Scientist: The target is a DUF971 family protein from Candidatus Kryptonia, possibly one domain of a longer chain. The binder is a nanobody of 122 residues. These are the two starting sequences, and I number each one straight along the chain as shown, not by an antibody scheme.
Target: MLCPTKIERVNDKLKFTWNDGYESVLSLKFLRDNCPCAVCSAERDESSLIKLPVSGQYEIKEINLVGNYGIQITWGDGHNTGIYDFEYLRNLKEE
Starting nanobody: QVQLQESGGGSVQAGGSLKLSCAASGRISSLLTIGWFRQAPGQDREFVATINWDGRANYADSVKGRFTISRDNAKNTGYLQMNSLKPEDTAVYYCAALVRLDKEPFELELYWGQGTQVTVSS

Structure prediction before any mutation:
């Protein structure tokens, strides 16, 4: 089973070390903009010109392990409805 | 370093109960999540239950109403009370823990126990 063994914050990014030795580095903004919950997913499909910033939306308040082999990130604005399963996290690519 | 010590497995008849324990020791700032996964022979490891530091619990549908996860934050220990056990609950149960090692720098590690056998006979 593929999973991270370590998650580290480096400036505005998270570094994931995986049990196969792979490392991935994803910015907090990218992770939030790619939140997999239904609401966030629907918002990405809508080409909106206006998206009001929310204080703390790119800050991590808490990370929890959840049962679908994934993590739940609670953001500083309280958003926590996305479950980043490990397969999803592994396949995320930032530039 | 962090170590997980699992205990409480064994054999019971269907309808019986067992209580699993998982104690985390070592350099730990916070035990964020503790939980159990299980693996039956020839199957993938499956989620059973997790509990966050604030007591919020999540359960697999197959165990809801029969299993109760709890934690003792003073002891960095999680517990899985398993009631109304069925033969299909037979598996190796693995403790998992998401741990914050230090307040600074921010670093989380995911640890797995070695597993404990639970066998439920008809």
């Amino acid at each position: 089973m593929l999973c991270p063994t370590k998650i580290e914050r480096v400036n505005d990014k998270l570094k994931f070390t995986w049990n196969d030795g792979y490392e991935s580095v994803l910015s907090l903004k990218f992770l939030r903009d790619n939140c997999p919950c239904a609401v966030c997913s629907a918002e990405r499909d809508e080409s909106s010109l206006i998206k009001l910033p929310v204080s703390g939306q790119y800050e991590i308040k808490e990370i929890n392990l959840v049962g679908n082999y994934g993590i739940q990130i609670t953001w500083g604005d309280g958003h926590n409805t996305g479950i980043y399963d490990f397969e999803y996290l592994r396949n995320l690519k930032e530039e | 370093q962090v170590q997980l010590q699992e205990s409480g497995g064994g054999s019971v008849q269907a309808g019986g109960s067992l209580k699993l324990s998982c104690a985390a020791s070592g350099r730990i700032s916070s035990l964020l999540t503790i939980g159990w996964f299980r693996q039956a022979p020839g199957q993938d490891r499956e989620f059973v239950a997790t509990i966050n530091w604030d007591g919020r619990a999540n359960y697999a549908d197959s165990v809801k109403g029969r299993f109760t996860i709890s934690r003792d934050n003073a002891k960095n220990t999680g517990y899985l009370q398993m009631n109304s056990l069925k033969p299909e609950d037979t598996a190796v149960y693995y403790c998992a823990a998401l741990v914050r090692l230090d307040k600074e720098p921010f670093e989380l590690e995911l640890y797995w126990g070695q597993g404990t056998q639970v066998t439920v006979s008809s």
Where on the target does the nanobody sit?

Colleague: Mostly on two stretches of strand, T5 to R9 and K61 to V66, with Q72 and the loop residues C3, P4, I60, G67 and N68 around them. The surface is mixed: apolar I7, I63 and L65 lie among charged K6, E8, R9, K61 and E62. In the starting design, CDR3 residues F106, L108 and L110 pair backbone to backbone with the target's R9, I7 and T5. Everything here, poses and outcomes alike, is a structure prediction model's reading of the interface; none of it is a lab measurement.

Scientist: Start with L98R, in CDR3. What does L98 touch, and what happens to the mutant?

Colleague: L98 rests against the target's I63, N64 and L65. With arginine there, predicted affinity falls sharply, and the model can't place the new side chain with any confidence. A likely reason is that a charge sits poorly against apolar I63 and L65. The parent sequence stays as it is.

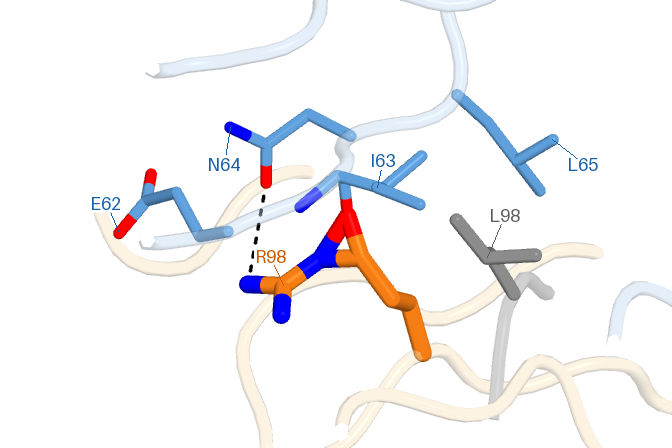
Close-up of L98R, with the old side chain in gray, the new one in orange and the target's E62, I63, N64 and L65 in blue. Each close-up shows one of several predicted models, with close polar atoms joined by dashes; the text follows the consensus of the predictions, so the two can differ.

Scientist: Next is L108H, further along CDR3. What is the leucine doing?

Colleague: Its backbone hydrogen-bonds with the backbone of the target's I7, while its side chain packs against I63. The swap brings a large fall in predicted affinity, and H108 has no reliable placement. Histidine is more polar than leucine, so it is probably a weaker partner for I63. The parent sequence is unchanged.

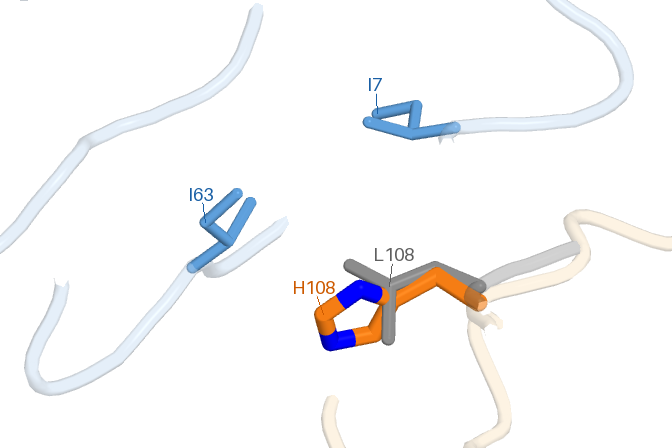
Close-up of L108H, laid onto the earlier design's pose, with the target's I7 and I63.

Scientist: Back to position 98, now with the opposite charge: L98E.

Colleague: The leucine being replaced is the one that packs on the target's I63, N64 and L65. Predicted affinity again drops a long way, and the model offers no dependable position for E98. Since arginine does no better here, the trouble seems to be charge of either sign beside apolar residues. L98 stays in the parent sequence.

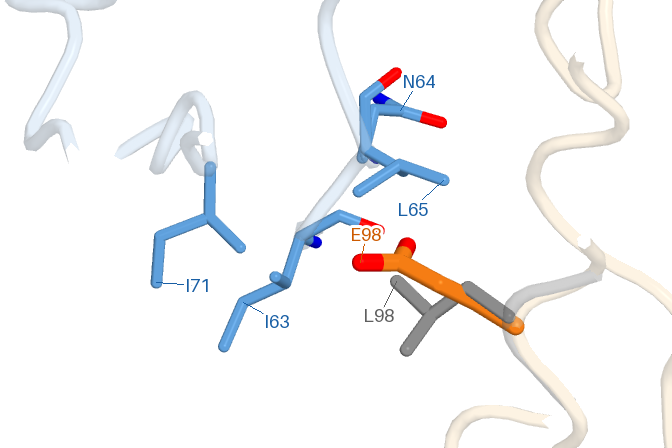
Close-up of L98E, laid onto the earlier design's pose, with the target's I63, N64, L65 and I71.

Scientist: And L98F, which keeps the position apolar but makes it larger and aromatic?

Colleague: The same three contacts are at stake: I63, N64 and L65 on the target. Predicted affinity falls, though less steeply than with either charge. The whole pose shifts. F98 now lies against the target's P4, T5 and L65, while the binder's T33 loses its hydrogen bonds to N64 and to the backbone of L65. L108 and L110 pick up packing on I7 and T5, but F37 lets go of Y69. The bulkier ring probably doesn't fit where leucine did. The mutant is not carried forward.

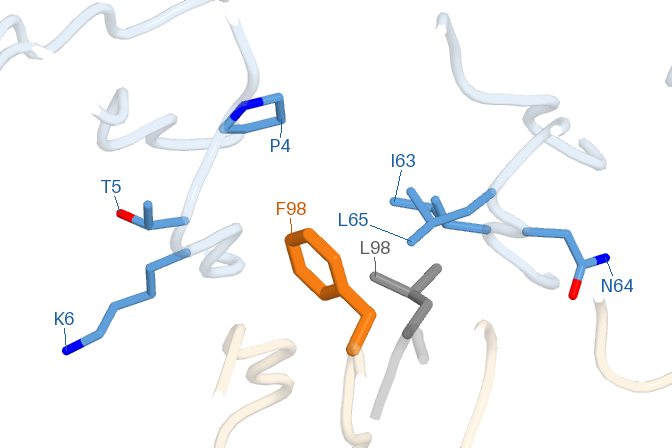
Close-up of L98F, with the target's P4, T5, K6, I63, N64 and L65.

Scientist: Let's move to CDR2 with N52P. What does N52 contribute?

Colleague: It packs on the target's N64. The mutant's predicted affinity falls far below that of the parent sequence, even though P52 still packs on N64. Elsewhere, W112 gains contact with the target's C3 and R56 loses its salt bridge with E62. Those changes don't account for so large a drop. Proline's restricted backbone may not suit this loop, but that is only a guess. N52 remains.

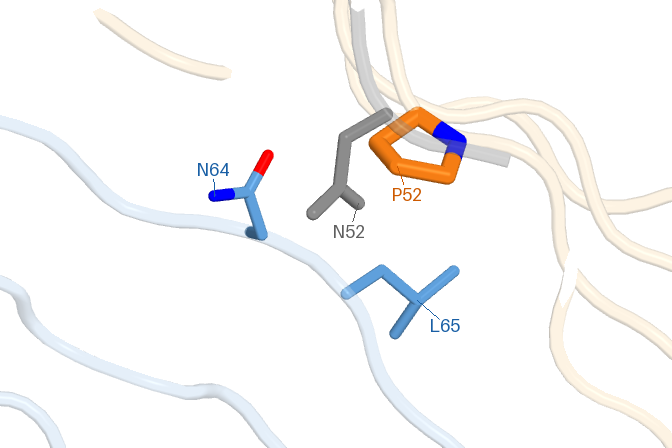
Close-up of N52P, with the target's N64 and L65.

Scientist: Now three swaps at once, T33I/E107R/L108M. What are the old residues touching?

Colleague: T33, in CDR1, hydrogen-bonds to the target's N64 and to the backbone of L65, and packs on L65. E107 packs on K6 and E8, forming a salt bridge with K6 while its own negative charge sits near that of E8. L108 pairs with the backbone of I7 and packs on I63. For the triple mutant, predicted affinity falls heavily, and none of the three new residues gets a confident position. R107 would bring a positive charge towards K6, which may hurt, but the swaps can't be separated. The parent sequence holds.

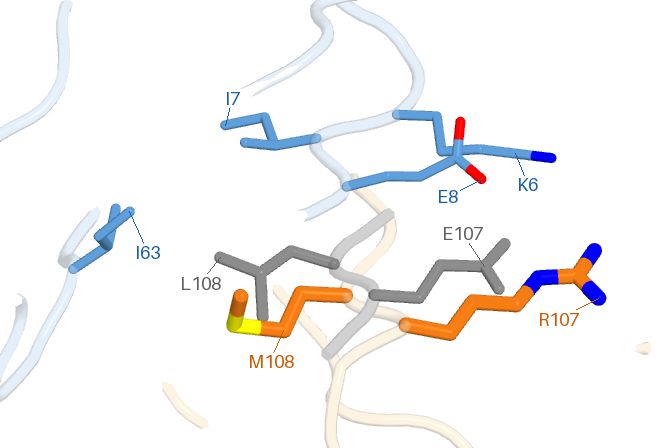
Close-up of L108M and E107R from the triple mutant, laid onto the earlier design's pose, with the target's K6, I7, E8 and I63.

Scientist: P105E is a single swap in CDR3. Does P105 touch the target?

Colleague: Not steadily, and neither does E105. Even so, predicted affinity rises, so P105E joins the parent sequence. Around it, F106 gains packing on the target's L14 and I60, while R56 loses its salt bridge with E62 and E107 no longer packs on E8. The extra apolar packing by F106 might help, but the contacts give no firm explanation.

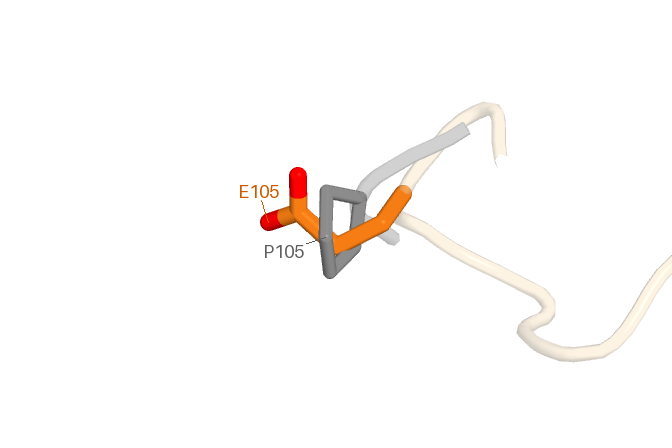
Close-up of P105E, with no target residue near enough to be drawn.

Scientist: On that new parent sequence, what about L32N in CDR1?

Colleague: L32 only grazes the target's I63 and N64. With asparagine in its place, predicted affinity goes up, and this swap is carried forward too. The N32 side chain hydrogen-bonds to the backbone of I63, something leucine's side chain cannot do, and that is the likely gain. F47 also picks up N68, while L110 loses F86 and W112 loses Y69.

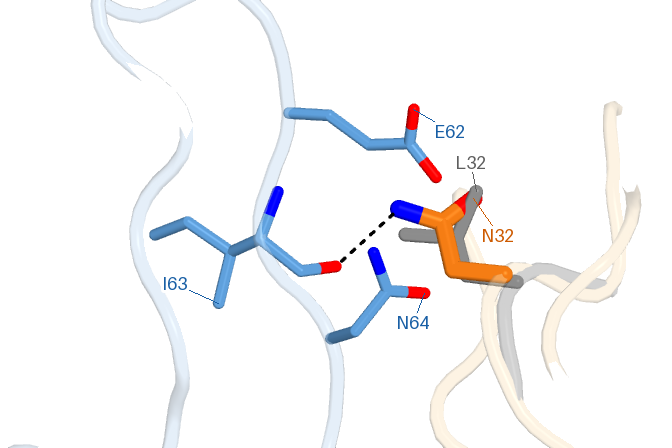
Close-up of L32N, with the target's E62, I63 and N64.

Scientist: Next door is T33Q, which trades one polar side chain for a longer one.

Colleague: T33 makes hydrogen bonds to the target's N64 and to the backbone of L65, and packs on L65. Predicted affinity hardly changes, so the parent sequence keeps T33. Q33 holds on to the bond with the backbone of L65 and packs on both N64 and L65. L110 gains L65, but N32 loses its hydrogen bond to I63, F47 loses N68 and N52 loses N64. Glutamine is polar as well, which may be why it can stand in for threonine.

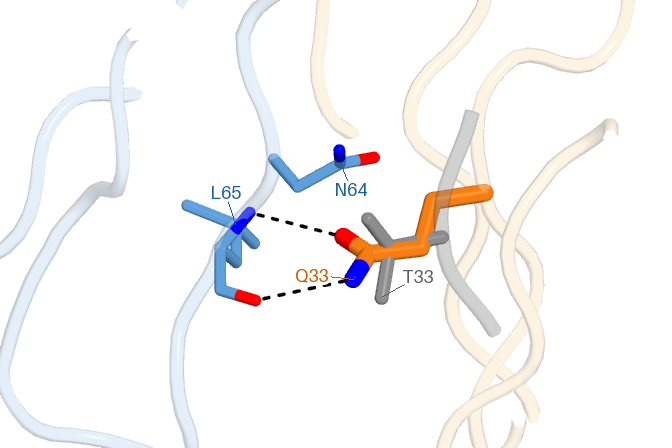
Close-up of T33Q, with the target's N64 and L65.

Scientist: Position 98 again, with L98V: still apolar, but smaller.

Colleague: In the current parent sequence, L98 still packs on the target's I63, N64 and L65. The mutant shows a large fall in predicted affinity, and V98 can't be placed with confidence. Valine is probably too small to fill leucine's space. No change is kept.

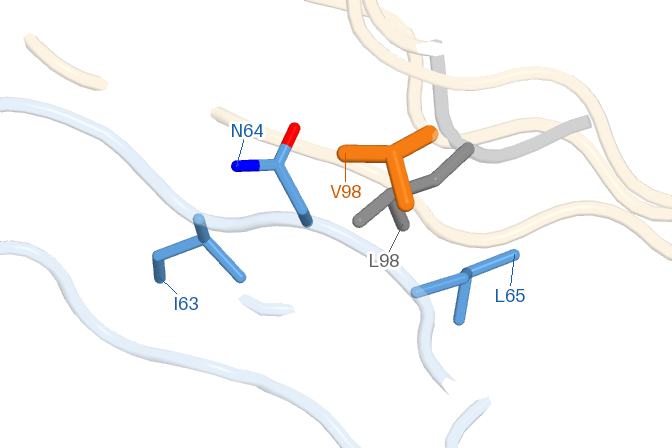
Close-up of L98V, with the target's I63, N64 and L65.

Scientist: And L98P at the same spot?

Colleague: The contacts at risk are the same: I63, N64 and L65. Once more predicted affinity falls steeply, with no trustworthy position for P98. Proline is also smaller than leucine, so lost packing is a plausible cause. Leucine stays.

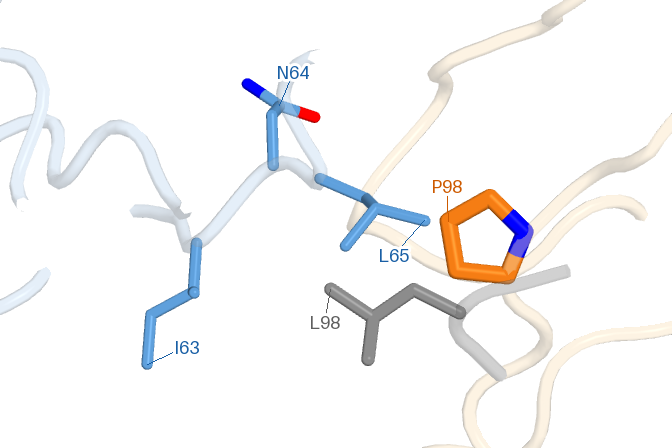
Close-up of L98P, with the target's I63, N64 and L65.

Scientist: Here is another set of three, N32L/E107L/L110M. What do those positions do in the parent sequence?

Colleague: N32 hydrogen-bonds to the backbone of the target's I63. E107 packs on K6 and bridges to it, with E8's like charge close by. L110 pairs with the backbone of T5 and packs on that residue. In the mutant, predicted affinity falls. L32 merely skims E62, I63 and N64, and L107 packs on K6 and E8 without a salt bridge. M110 keeps its T5 contacts and adds L65, while R56 gains a hydrogen bond to Q72. Losing two polar links may outweigh those gains, though no single swap can be blamed. The set is dropped.

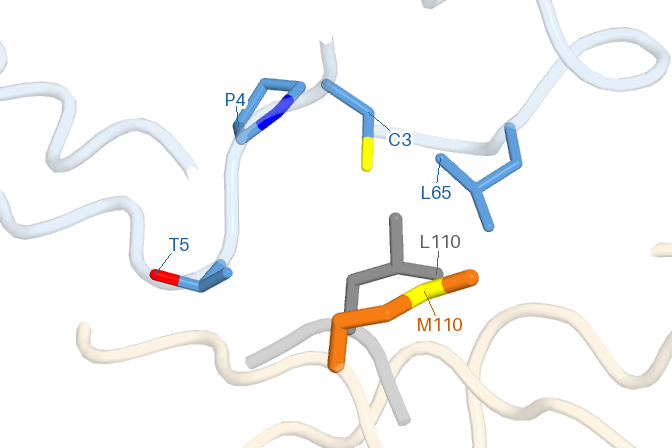
Close-up of L110M from the triple mutant, with the target's C3, P4, T5 and L65.

Scientist: N32T/R56N/E107I revisits two of those positions and adds one in CDR2.

Colleague: N32 and E107 have the contacts I just described, and R56 barely reaches the target's Q72. Predicted affinity rises, and all three swaps enter the parent sequence. T32 keeps the hydrogen bond to the backbone of I63 and also packs on E62. N56 touches nothing steadily. I107 packs on E8, giving up the salt bridge with K6 along with the like charge near E8. L98 loses N64 but keeps L65. The bond kept by T32 may matter, but the gain belongs to the set, not to any one member.

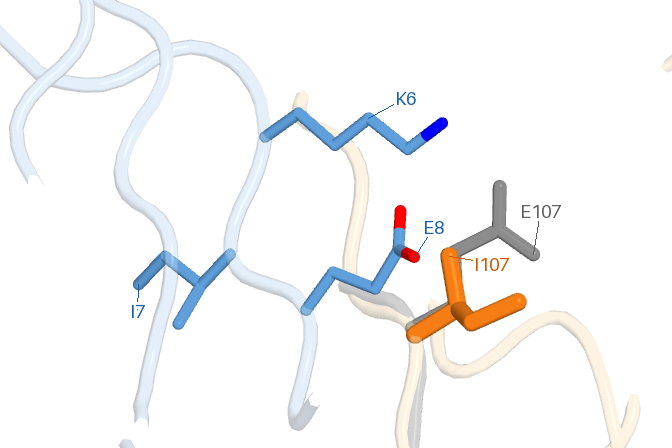
Close-up of E107I from the triple mutant, with the target's K6, I7 and E8.

Scientist: Then T32V tests that threonine by itself.

Colleague: T32 packs on the target's E62 and hydrogen-bonds to the backbone of I63. With valine, predicted affinity falls. V32 packs on N64 instead, and the hydrogen bond is gone. The two side chains are close in size, so the missing polar group is the likely cause. T32 stays.

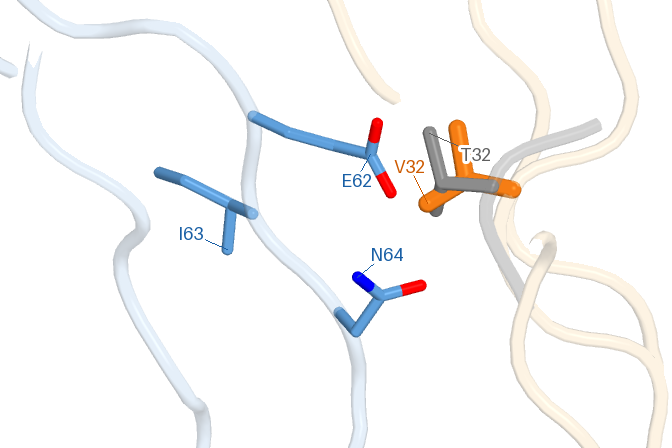
Close-up of T32V, with the target's E62, I63 and N64.

Scientist: What about N52V/F106E/L108S?

Colleague: N52 packs on the target's N64. F106 packs on R9, I60 and I63 and pairs with the backbone of R9, as L108 does with I7 while packing on I63. Predicted affinity collapses for this mutant, and the model is unsure where any of the three new residues goes. E106 and S108 both put polar groups where apolar ones had been, a probable cost, but the three effects can't be told apart. The parent sequence stands.

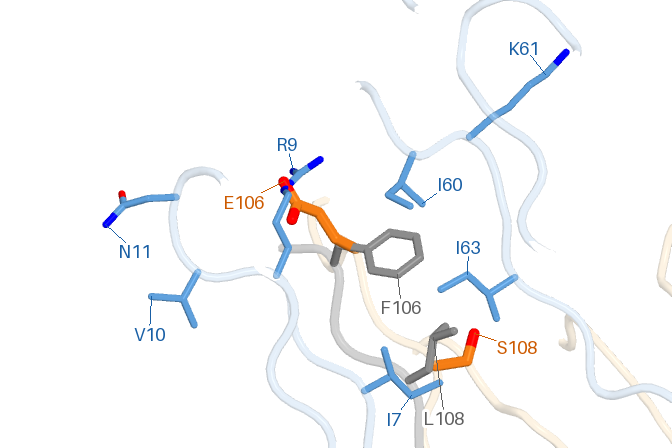
Close-up of F106E and L108S from the triple mutant, laid onto the earlier design's pose, with the target's I7, R9, V10, N11, I60, K61 and I63.

Scientist: L108I is a far gentler change in chemistry. How does it do?

Colleague: L108 has its backbone bond with the target's I7 and its packing on I63. For isoleucine, predicted affinity falls, though not drastically. I108 keeps both contacts and adds packing on I7, while L98 gains N64 and F106 gains E62. So the contacts don't explain the loss. L108 is retained.

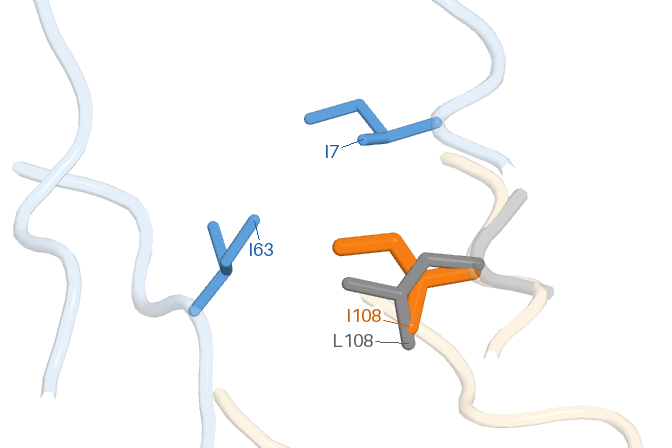
Close-up of L108I, with the target's I7 and I63.

Scientist: V99I, also in CDR3?

Colleague: V99 makes no steady contact with the target. Predicted affinity stays about level, and I99 makes no steady contact either. One apolar side chain replaces another away from the target, so a small effect is unsurprising. The parent sequence keeps V99.

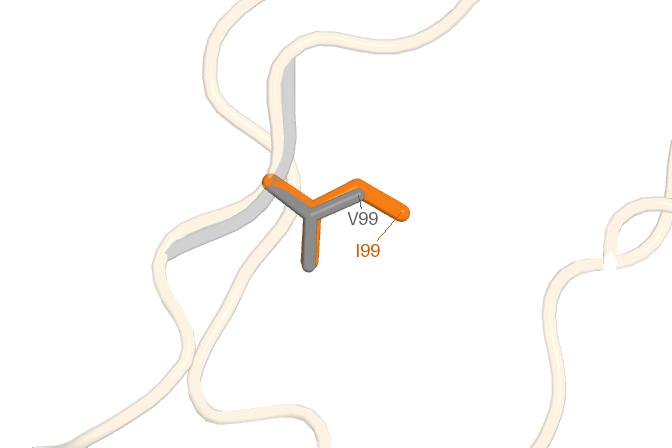
Close-up of V99I, with no target residue near enough to be drawn.

Scientist: And L98I, with an apolar side chain of the same size as leucine?

Colleague: L98 now packs on the target's L65. The mutant's predicted affinity falls a long way, although I98 packs on both N64 and L65. F106 gains L14 and I107 gains K6, while F47 loses N68 and L110 loses T5. That contact tally doesn't explain such a large drop. Leucine remains.

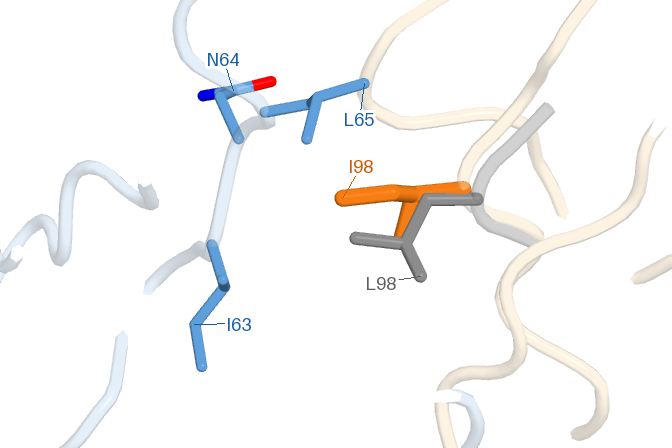
Close-up of L98I, with the target's I63, N64 and L65.

Scientist: Which design comes out on top overall?

Colleague: The parent sequence that carries P105E, L32T, R56N and E107I. Its predicted affinity is far above the starting design's, and its modelled interface is confident.
Final nanobody: QVQLQESGGGSVQAGGSLKLSCAASGRISSLTTIGWFRQAPGQDREFVATINWDGNANYADSVKGRFTISRDNAKNTGYLQMNSLKPEDTAVYYCAALVRLDKEEFILELYWGQGTQVTVSS

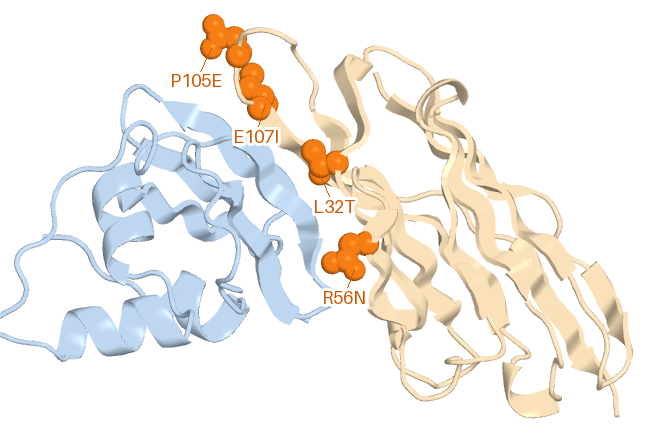
The whole final complex, with the target in pale blue, the binder in pale orange and the side chains that differ from the start as orange spheres.

Scientist: So what does this target want from a binder?

Colleague: The predictions favor a CDR3 whose F106, L108 and L110 pair with the backbones of the target's R9, I7 and T5. Keep position 108 apolar, and preferably leucine: histidine does much worse and even isoleucine loses ground. F106 offers apolar packing on I60 and I63, though its only replacement, glutamate, comes within a failed set. L110 is likewise tested only in a set.

Position 98 is the strictest. It wants leucine itself. Charge, proline, valine and isoleucine all cost a great deal, and phenylalanine costs less but still loses.

In CDR1, position 32 should be a small polar residue that can hydrogen-bond to the backbone of I63. Asparagine beats leucine, and threonine beats valine. Position 33 accepts threonine or glutamine, both of which bond to the backbone of L65. In CDR2, keep N52 against N64 and avoid proline there.

Some points stay open. Isoleucine at 107 arrives in a set that gains, but leucine there belongs to one that loses, so its own effect is unknown. E109 forms a salt bridge with K6 that looks worth keeping, though no swap tests it. And P105E helps without touching the target, a reminder that contacts alone don't settle every prediction.